The binder described here, an antibody Fv, covered a largely basic patch on a helix-turn-helix domain containing protein from *Lysinibacillus odysseyi*, where helices and loops together present lysines, an arginine, a few acidic residues and some exposed hydrophobic side chains. Helix-turn-helix domains are best known for binding DNA. The structures were predicted, and the binding outcomes were judged from how well those predicted interfaces scored; nothing was measured.

Target sequence: MKGRHFLFTSEVHDDVRLDFPDSTINKLLELWNKGYDHEYICNKLRIKPIDMALIVMDLEYADKLPKRKNGFLGSKSIGA

Starting Fv, VH and VL: VH: QVQLQESGPGLVKPSETLSLTCTVSGGSINLDDVYWTWIRQSPGKGLEWIGHIDHRGSTNYNPSLKSRLTISIDTSKTQFSLKLSSVTAADTAIYYCVRDEEVYNIVIWGQGTMVTVSS VL: DIQMTQSPSSLSASVGDRVTITCQASQDNGGVLNWYQQKPGKAPKLLIYDASSLQTGVPSRFSGSGSGTDFTFTISSLQPEDIATYFCQHDTRTSSAFGGGTKVEIK

This is the structural model for those sequences.
Amino acid sequence: MKGRHFLFTSEVHDDVRLDFPDSTINKLLELWNKGYDHEYICNKLRIKPIDMALIVMDLEYADKLPKRKNGFLGSKSIGA
Amino acid sequence: QVQLQESGPGLVKPSETLSLTCTVSGGSINLDDVYWTWIRQSPGKGLEWIGHIDHRGSTNYNPSLKSRLTISIDTSKTQFSLKLSSVTAADTAIYYCVRDEEVYNIVIWGQGTMVTVSS
Amino acid sequence: DIQMTQSPSSLSASVGDRVTITCQASQDNGGVLNWYQQKPGKAPKLLIYDASSLQTGVPSRFSGSGSGTDFTFTISSLQPEDIATYFCQHDTRTSSAFGGGTKVEIK
């Protein structure tokens, strides 16, 4: 019988950040809507890639994430 | 209105520990999105980022200095500090403390303090 | 970590000349690129952020461009008060690197 994998069950997941300032969320959405690539967004906001993934997932579930051309990855040609 | 002031000994002997404090006035140090940063400048290496600390105590260090480096924050004194162990002449520089709020493009530099490593 | 190659290390130009300084990052990891001006005895002053955005209070003769690994800073018409050393900064979540600097002088 195959078991099930439950997410966020290991001790290292206690270090996952689940709270962010509203200012961070608002700035993330601004950069997201402008199409900036995900690496730039993480560097600008000084958040980890996993932090951005969780924020984006949370916003998507809440129907608060606008669609954009290249999705999560964004475009490296923005800002030139 | 926010001001940063470096303080500490200007002369440190080789092999000893360089210790500096940055005192922040005119504002809180317990702020999200702010990175309390040390940067130094020498004729040999120009501007060199040393590392930073956030209000929660999380640090990032320049890999070239990491093994000798401790950055600490004391929110009750509105201060953050730098300790660099086992110094040599190569550590002689002007040391700046910097309040970096990259998200909003706000950067405030201290005036800088000269530290000389010499016998 | 990222190494920034800044060129030239120094230059001399006449008032009114167009001045161009370049920085090249060793890789494209999405770093935020800033440009600083430093006058003798003073801390660096932020002029350009996000590669091309002009900081409040900075004259419009200063500009920046570029993306990825190649970045350019321009003074469209050099003024006497622009004598300074200029630095690029590549800034990421976990580290930062400065270019070697460009000393700008008036002939």
């Amino acid at each position: 019988m195959k078991g099930r994998h439950f997410l966020f069950t290991s001790e290292v997941h206690d270090d996952v950040r689940l709270d962010f300032p509203d200012s961070t969320i608002n700035k993330l959405l601004e950069l997201w809507n402008k199409g900036y690539d995900h690496e730039y967004i993480c560097n600008k906001l000084r958040i980890k890639p996993i932090d951005m993934a969780l924020i984006v997932m949370d916003l998507e579930y809440a129907d608060k994430l606008p669609k954009r051309k290249n999705g999560f990855l964004g475009s490296k040609s923005i800002g030139a | 209105q926010v001001q940063l002031q470096e303080s500490g000994p200007g002369l440190v002997k080789p092999s000893e520990t360089l210790s500096l404090t940055c005192t922040v006035s005119g504002g809180s140090i317990n702020l999200d999105d702010v990175y309390w940063t040390w940067i130094r400048q020498s004729p040999g290496k120009g501007l060199e980022w040393i590392g930073h600390i956030d209000h929660r105590g999380s640090t990032n260090y320049n890999p070239s200095l990491k093994s000798r480096l401790t950055i600490s924050i004391d929110t009750s004194k509105t201060q953050f500090s730098l300790k660099l162990s086992s110094v040599t002449a190569a550590d002689t520089a002007i040391y700046y403390c910097v309040r970096d709020e990259e998200v909003y493009n706000i950067v405030i530099w201290g005036q800088g303090t000269m530290v000389t490593v010499s016998s | 970590d990222i190494q920034m190659t800044q060129s030239p290390s120094s230059l001399s130009a006449s008032v009114g000349d167009r001045v161009t300084i370049t920085c090249q990052a060793s890789q494209d990891n999405g770093g935020v690129l800033n440009w600083y001006q430093q006058k003798p005895g003073k801390a660096p002053k932020l002029l350009i952020y996000d590669a091309s955005s002009l900081q409040t209070g900075v004259p419009s003769r200063f500009s920046g461009s570029g993306s990825g690994t190649d970045f350019t800073f321009t003074i469209s018409s050099l003024q006497p008060e622009d004598i300074a050393t200029y630095f690029c900064q590549h800034d990421t979540r976990t580290s930062s690197a400065f270019g070697g600097g460009t000393k700008v002088e008036i002939k």

Residues were numbered sequentially along each chain. On the target, the covered surface ran from R17 and P21 through S23, T24 and K27, across Y36 to P49, and on to the segment from K76 to A80. In the starting model, R46 formed salt bridges with VH D100 and VL D91. K44 did the same with VH E102 and VL D50, and K76 with VL D28. VH V103 packed against K27 and L45. The backbones of VL N29, G30 and R93 hydrogen-bonded to N43.

In each mutant, one or two substitutions were made in the working design, which was replaced only when a mutant was predicted to bind better.

## VL N29K with VL G30D

The first mutant carried VL N29K and VL G30D, neighbours in CDR-L1. Together they were expected to hurt binding badly, and the starting Fv remained the working design. Both original residues had met target N43 through backbone hydrogen bonds. With K29 and D30 in place, the model no longer settled on a reliable placement, so no new contacts could be read. One plausible reason is that D30 brought negative charge towards target D37 and E39.

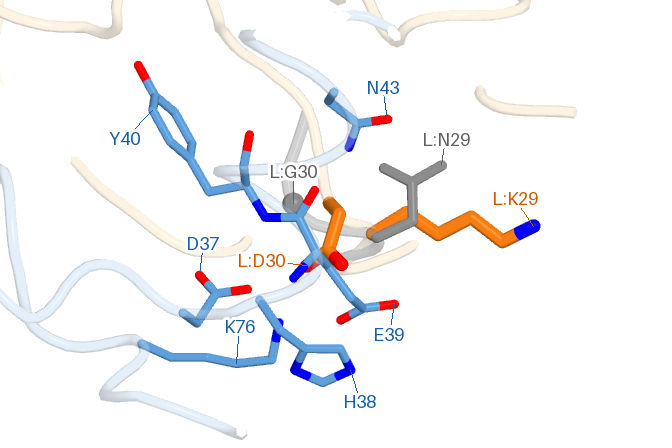
VL G30D and N29K laid onto the earlier design's pose, near target D37, E39, Y40, N43 and K76; old side chains are gray, new ones orange and target residues blue. These views use one predicted model apiece and draw its polar contacts as dashes; the description keeps to bonds found in a majority of the models.

## VH N105G with VL D50L

Here VH N105G, in CDR-H3, was combined with VL D50L, in CDR-L2. Predicted affinity was far lower, and neither change was kept. N105 had hydrogen-bonded to target K44, while D50 had formed a salt bridge with K44 and a hydrogen bond to Y40. Glycine has no side chain to offer and leucine is nonpolar, so K44 probably lost two polar partners at once. The modelled complex was too uncertain to show what replaced them.

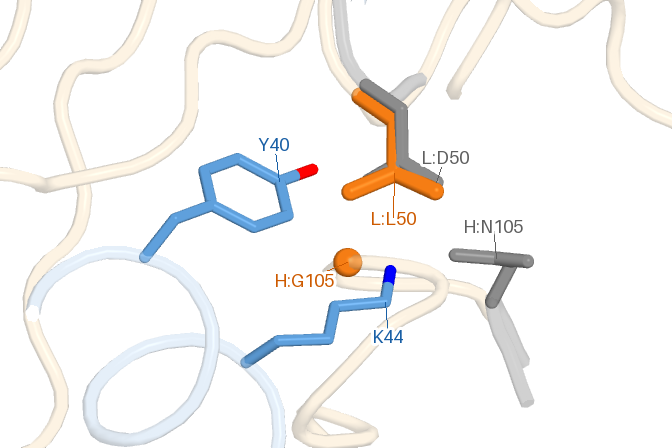
VL D50L and VH N105G laid onto the earlier design's pose, with target Y40 and K44.

## VH D32F with VL T92Q

This mutant joined VH D32F, in CDR-H1, to VL T92Q, in CDR-L3. It was predicted to diminish binding severely, and the working design stood. D32 had rested against target P21. T92 had packed on N43 and hydrogen-bonded to R46 through its backbone. No dependable placement emerged for F32 or Q92, and the earlier contacts alone do not show which substitution did the damage, or why.

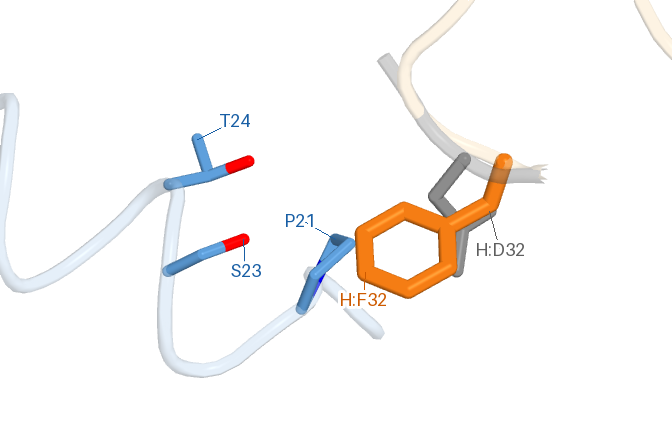
VH D32F laid onto the earlier design's pose, near target P21, S23 and T24.

## VH D100E with VL G30S

VH D100E, in CDR-H3, was paired with VL G30S, in CDR-L1. The pair was predicted to boost binding, and this mutant became the working design. S30 kept the backbone hydrogen bond to target N43 and added side-chain hydrogen bonds to D37 and K76, with packing on E39 and Y40. E100 made only slight contact with R46, losing the salt bridge of D100, but VH E102 turned from K44 to pair with R46 instead. The new polar contacts of S30 probably helped, though the two substitutions were not separated.

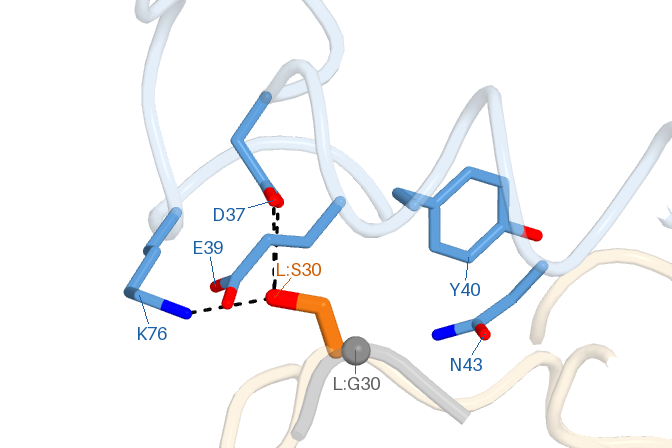
VL G30S with target D37, E39, Y40, N43 and K76.

## VH Y35E with VL S30T

The next mutant placed VH Y35E, in CDR-H1, alongside VL S30T. Predicted affinity was lower, so both were dropped. E35 still packed on target R46 and gained a salt bridge with it. T30 kept its backbone hydrogen bond to N43 and its packing on E39 and Y40, but exchanged the hydrogen bonds to D37 and K76 for one to E39. Elsewhere, VH H52 came away from R46, and the backbone of VL R93 no longer bonded to R46. The extra charge pair was probably of little value because R46 already had acidic partners in VH E102 and VL D91.

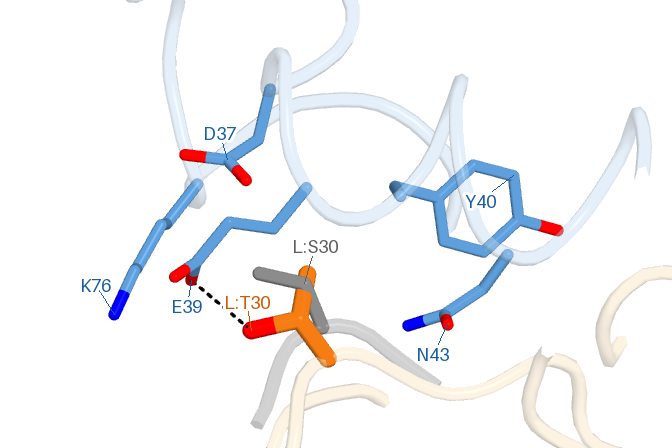
VL S30T with target D37, E39, Y40, N43 and K76.

## VH E102S with VL S30G

VH E102S, in CDR-H3, was tested with VL S30G, which restored the original glycine. Predicted affinity was about level with that of the working design, which was retained. S102 lost the salt bridge with target R46 but still packed on it, and it bonded to K44 through both its backbone and its side chain. G30 kept only the backbone hydrogen bond to N43. New backbone hydrogen bonds from VH D33 and E100 to R46 may have offset the losses.

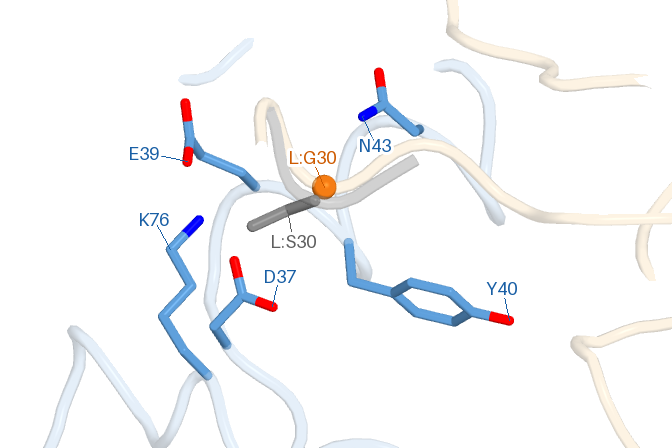
VL S30G with target D37, E39, Y40, N43 and K76.

## VL T92D with VL S95V

Both substitutions, VL T92D and VL S95V, lay in CDR-L3. The mutant was expected to hurt binding strongly and was not carried forward. T92 had packed on target N43 and hydrogen-bonded to R46 through its backbone, whereas S95 had made only marginal contact with R46. The model gave no trustworthy arrangement for D92 or V95. An acidic residue near R46 might have looked favourable, so the old contacts leave the result unexplained.

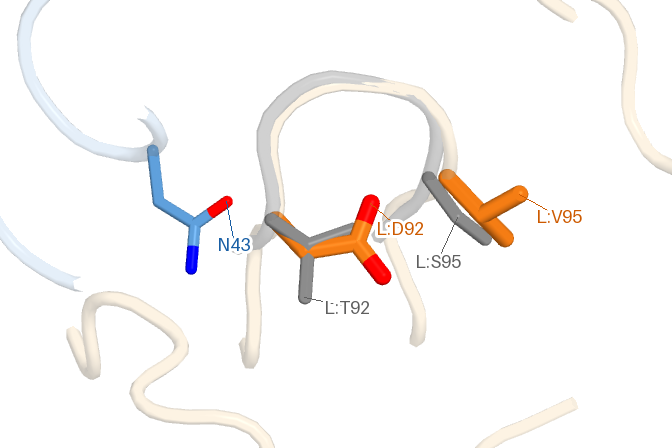
VL T92D and S95V, with target N43.

## VH Y35D with VL S52H

VH Y35D, in CDR-H1, came together with VL S52H, in CDR-L2. The prediction showed no real change, and the working design continued. D35 packed on target R46 and formed a salt bridge with it, and VH E100 gained one too. Against this, the backbones of VL T92 and R93 lost their hydrogen bonds to R46. H52 in VL touched Y36 only lightly, much as S52 had grazed G79 and A80. Again, more charge pairing at R46 seems to have brought little.

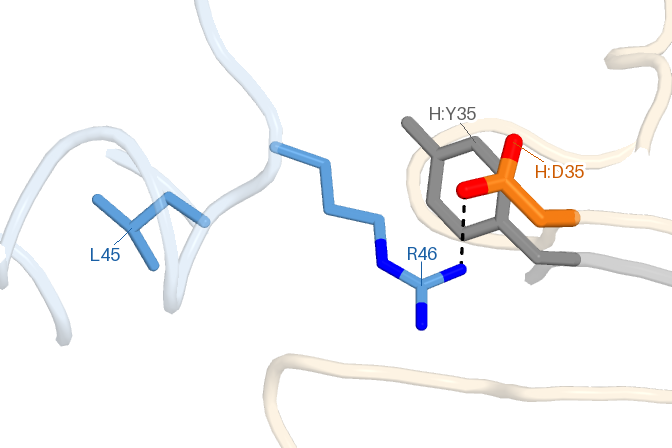
VH Y35D with target L45 and R46.

## VH H52E with VL D28W

In this mutant, VH H52E, in CDR-H2, accompanied VL D28W, in CDR-L1. It was predicted to diminish binding, and the working design was left unchanged. E52 replaced the packing of H52 on target R46 with a salt bridge. W28, by contrast, made only faint contact with K76, where D28 had formed a salt bridge. Tryptophan carries no charge, so the loss of that pairing may have outweighed the gain at R46.

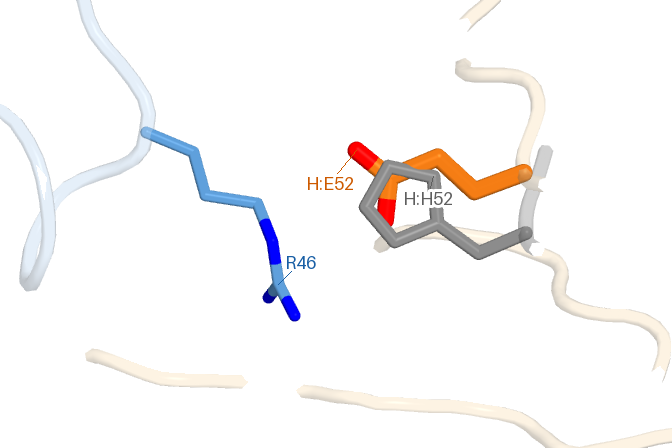
VH H52E with target R46.

## VH V103Y with VL S30D

VH V103Y, in CDR-H3, was joined by VL S30D. Predicted affinity was far lower, and the mutant was set aside. The binder also adopted a different pose: Y103 packed on target R46, I47 and K48 instead of S23 and K27, while D30 only grazed Y40, having lost every hydrogen bond made by S30. Negative charge at position 30, near D37 and E39 in the original pose, may have contributed, but the role of Y103 cannot be separated from it.

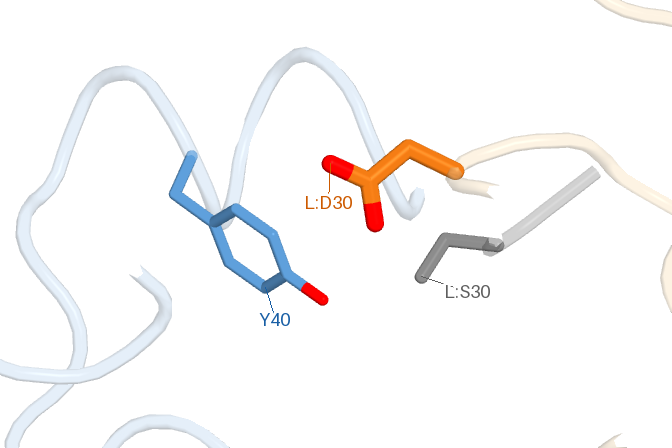
VL S30D, with the old binder laid onto the new pose, near target Y40.

## VH H52D with VL Y49W

VH H52D, in CDR-H2, was combined with VL Y49W, a framework substitution. Predicted affinity was essentially unchanged, and neither substitution was adopted. D52 formed a salt bridge with target R46 in place of the packing by H52, but VH E102 and VL D91 both lost theirs. W49 grazed K27 and K44, a small extension of the light contact Y49 had made with K44. The acidic side chains probably exchanged places as partners of R46, with little net gain.

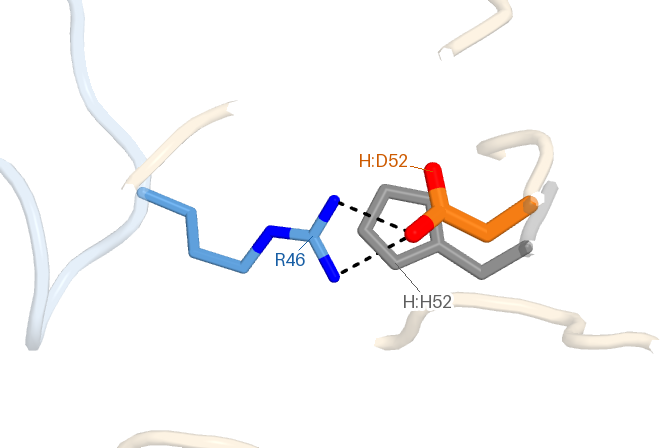
VH H52D with target R46.

## VL V32I with VL R93F

This mutant held VL V32I, in CDR-L1, and VL R93F, in CDR-L3. It was expected to hurt binding substantially, and the working design was kept. I32 packed on target Y40, N43 and K44 exactly as V32 had. F93 kept the packing on R46, I47 and K48 and the backbone hydrogen bond to N43, losing only the one to R46. VH E102 even gained a salt bridge with K44. These contacts do not account for so large a fall.

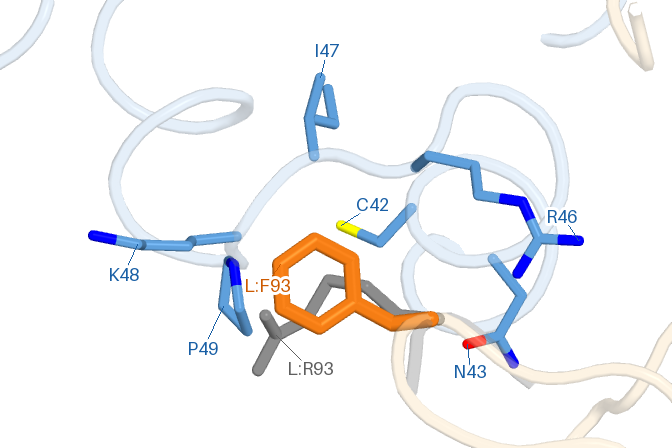
VL R93F with target C42, N43, R46, I47, K48 and P49.

## VH Y35R with VL D50Y

VH Y35R, in CDR-H1, was introduced with VL D50Y, in CDR-L2. The pair was predicted to weaken binding greatly, and it was discarded. Y35 had packed on target R46, and D50 had held K44 by a salt bridge and Y40 by a hydrogen bond. The new complex could not be modelled with confidence. Placing R35 against R46 probably set like charges together, although D50Y may also have contributed.

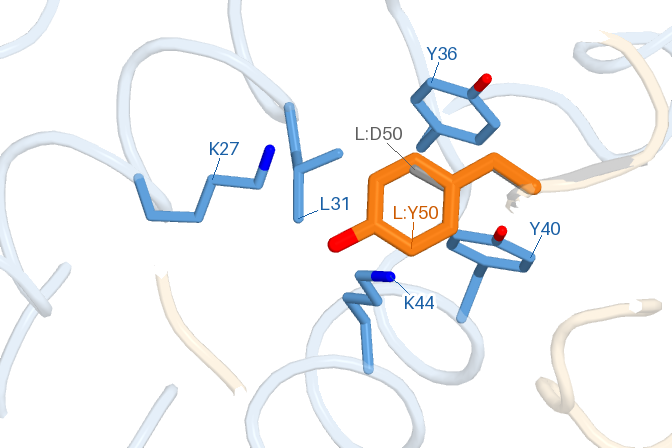
VL D50Y laid onto the earlier design's pose, with target K27, L31, Y36, Y40 and K44.

## VH Y35V with VH E102I

Both substitutions were in VH: Y35V in CDR-H1 and E102I in CDR-H3. Binding was predicted to stay about the same, and the working design was not replaced. V35 still packed on target R46. I102 gave up its predecessor's salt bridge with R46 but packed on both L45 and R46, while VH E100 took over a salt bridge with R46. Hydrophobic contact with L45 may have made up for the charge lost at position 102.

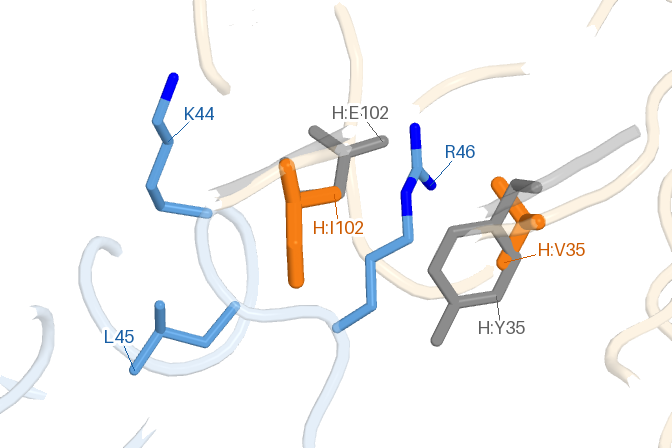
VH E102I and Y35V with target K44, L45 and R46.

## VH E102L with VH N105D

VH E102L and VH N105D were both CDR-H3 substitutions. Predicted affinity was higher, and the mutant became the new working design. L102 packed on target L45 and R46 in place of the salt bridge E102 had made with R46, which VH E100 now supplied. D105 exchanged a hydrogen bond to K44 for salt bridges with K27 and K44. A negative charge facing two lysines is a likely source of the gain, though the contribution of L102 was not isolated.

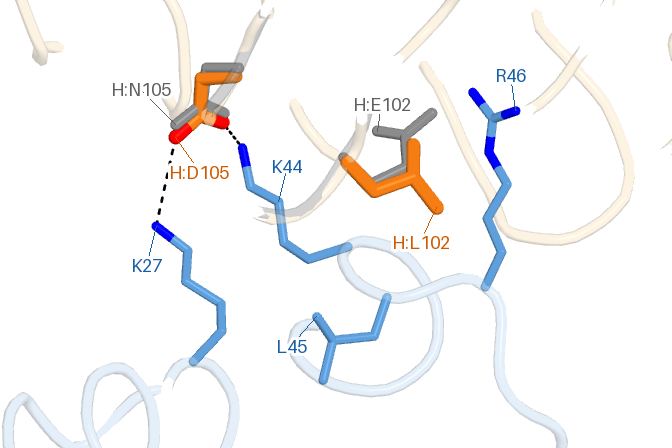
VH E102L and N105D with target K27, K44, L45 and R46.

## VL S30R with VL D50F

Last came VL S30R, in CDR-L1, with VL D50F, in CDR-L2. Predicted affinity was much the same, and the working design was retained. R30 formed salt bridges with target D37 and E39 and kept its backbone hydrogen bond to N43. F50 lost the salt bridge with K44 and the hydrogen bond to Y40, but packed on L31, Y36, K44 and I78. The new charge pairs and nonpolar packing probably balanced the lost polar contacts.

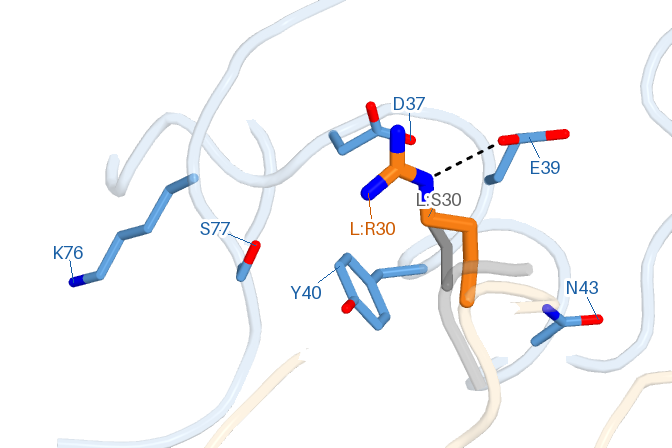
VL S30R with target D37, E39, Y40, N43, K76 and S77.

## The final design

The best design was therefore the mutant carrying VH D100E, E102L and N105D with VL G30S. Its predicted affinity was far higher than that of the starting Fv, and its interface was modelled with confidence.

Final Fv, VH and VL: VH: QVQLQESGPGLVKPSETLSLTCTVSGGSINLDDVYWTWIRQSPGKGLEWIGHIDHRGSTNYNPSLKSRLTISIDTSKTQFSLKLSSVTAADTAIYYCVREELVYDIVIWGQGTMVTVSS VL: DIQMTQSPSSLSASVGDRVTITCQASQDNSGVLNWYQQKPGKAPKLLIYDASSLQTGVPSRFSGSGSGTDFTFTISSLQPEDIATYFCQHDTRTSSAFGGGTKVEIK

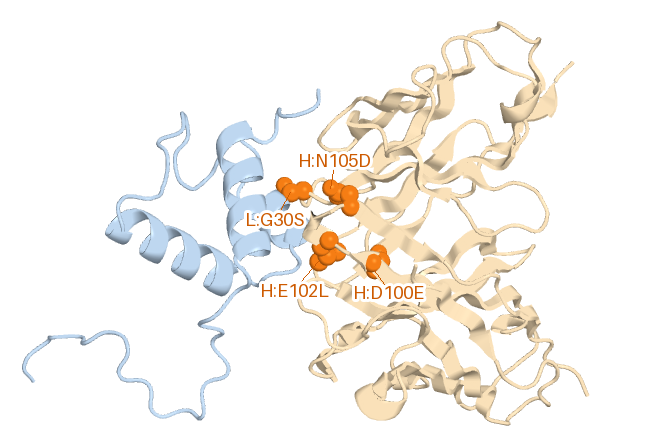
The whole final complex, with the target in pale blue, the binder in pale orange and the side chains that differ from the start as orange spheres.

## What this surface asks of a binder

The predictions favor acidic side chains facing the target's lysines. VH D105 met K27 and K44, VL D50 met K44, and glycine at 105 accompanied a severe loss. Position 50 was less clear-cut: leucine and tyrosine appeared in failed mutants, yet phenylalanine was tolerated beside VL S30R.

R46 called for an acidic partner, supplied in the final model by VH E100 and VL D91, but adding more brought no predicted gain. At VH 35, aspartate and valine were neutral in their pairings, glutamate came with a loss and arginine with a severe one. A positive charge there is best avoided. VH 52 gained nothing from aspartate or glutamate.

At VH 102, a hydrophobic side chain reaching L45 suited the site: leucine featured in an improvement, while isoleucine and serine held level. At VL 30, a small polar serine was favored and arginine was tolerated, but aspartate, close to D37 and E39, failed in both pairings.

VL T92 and R93 are best left alone, since every mutant that changed them fared far worse, for reasons the contacts do not reveal. Because nearly all these substitutions were tested in pairs, each lesson remains a computed tendency rather than an isolated effect.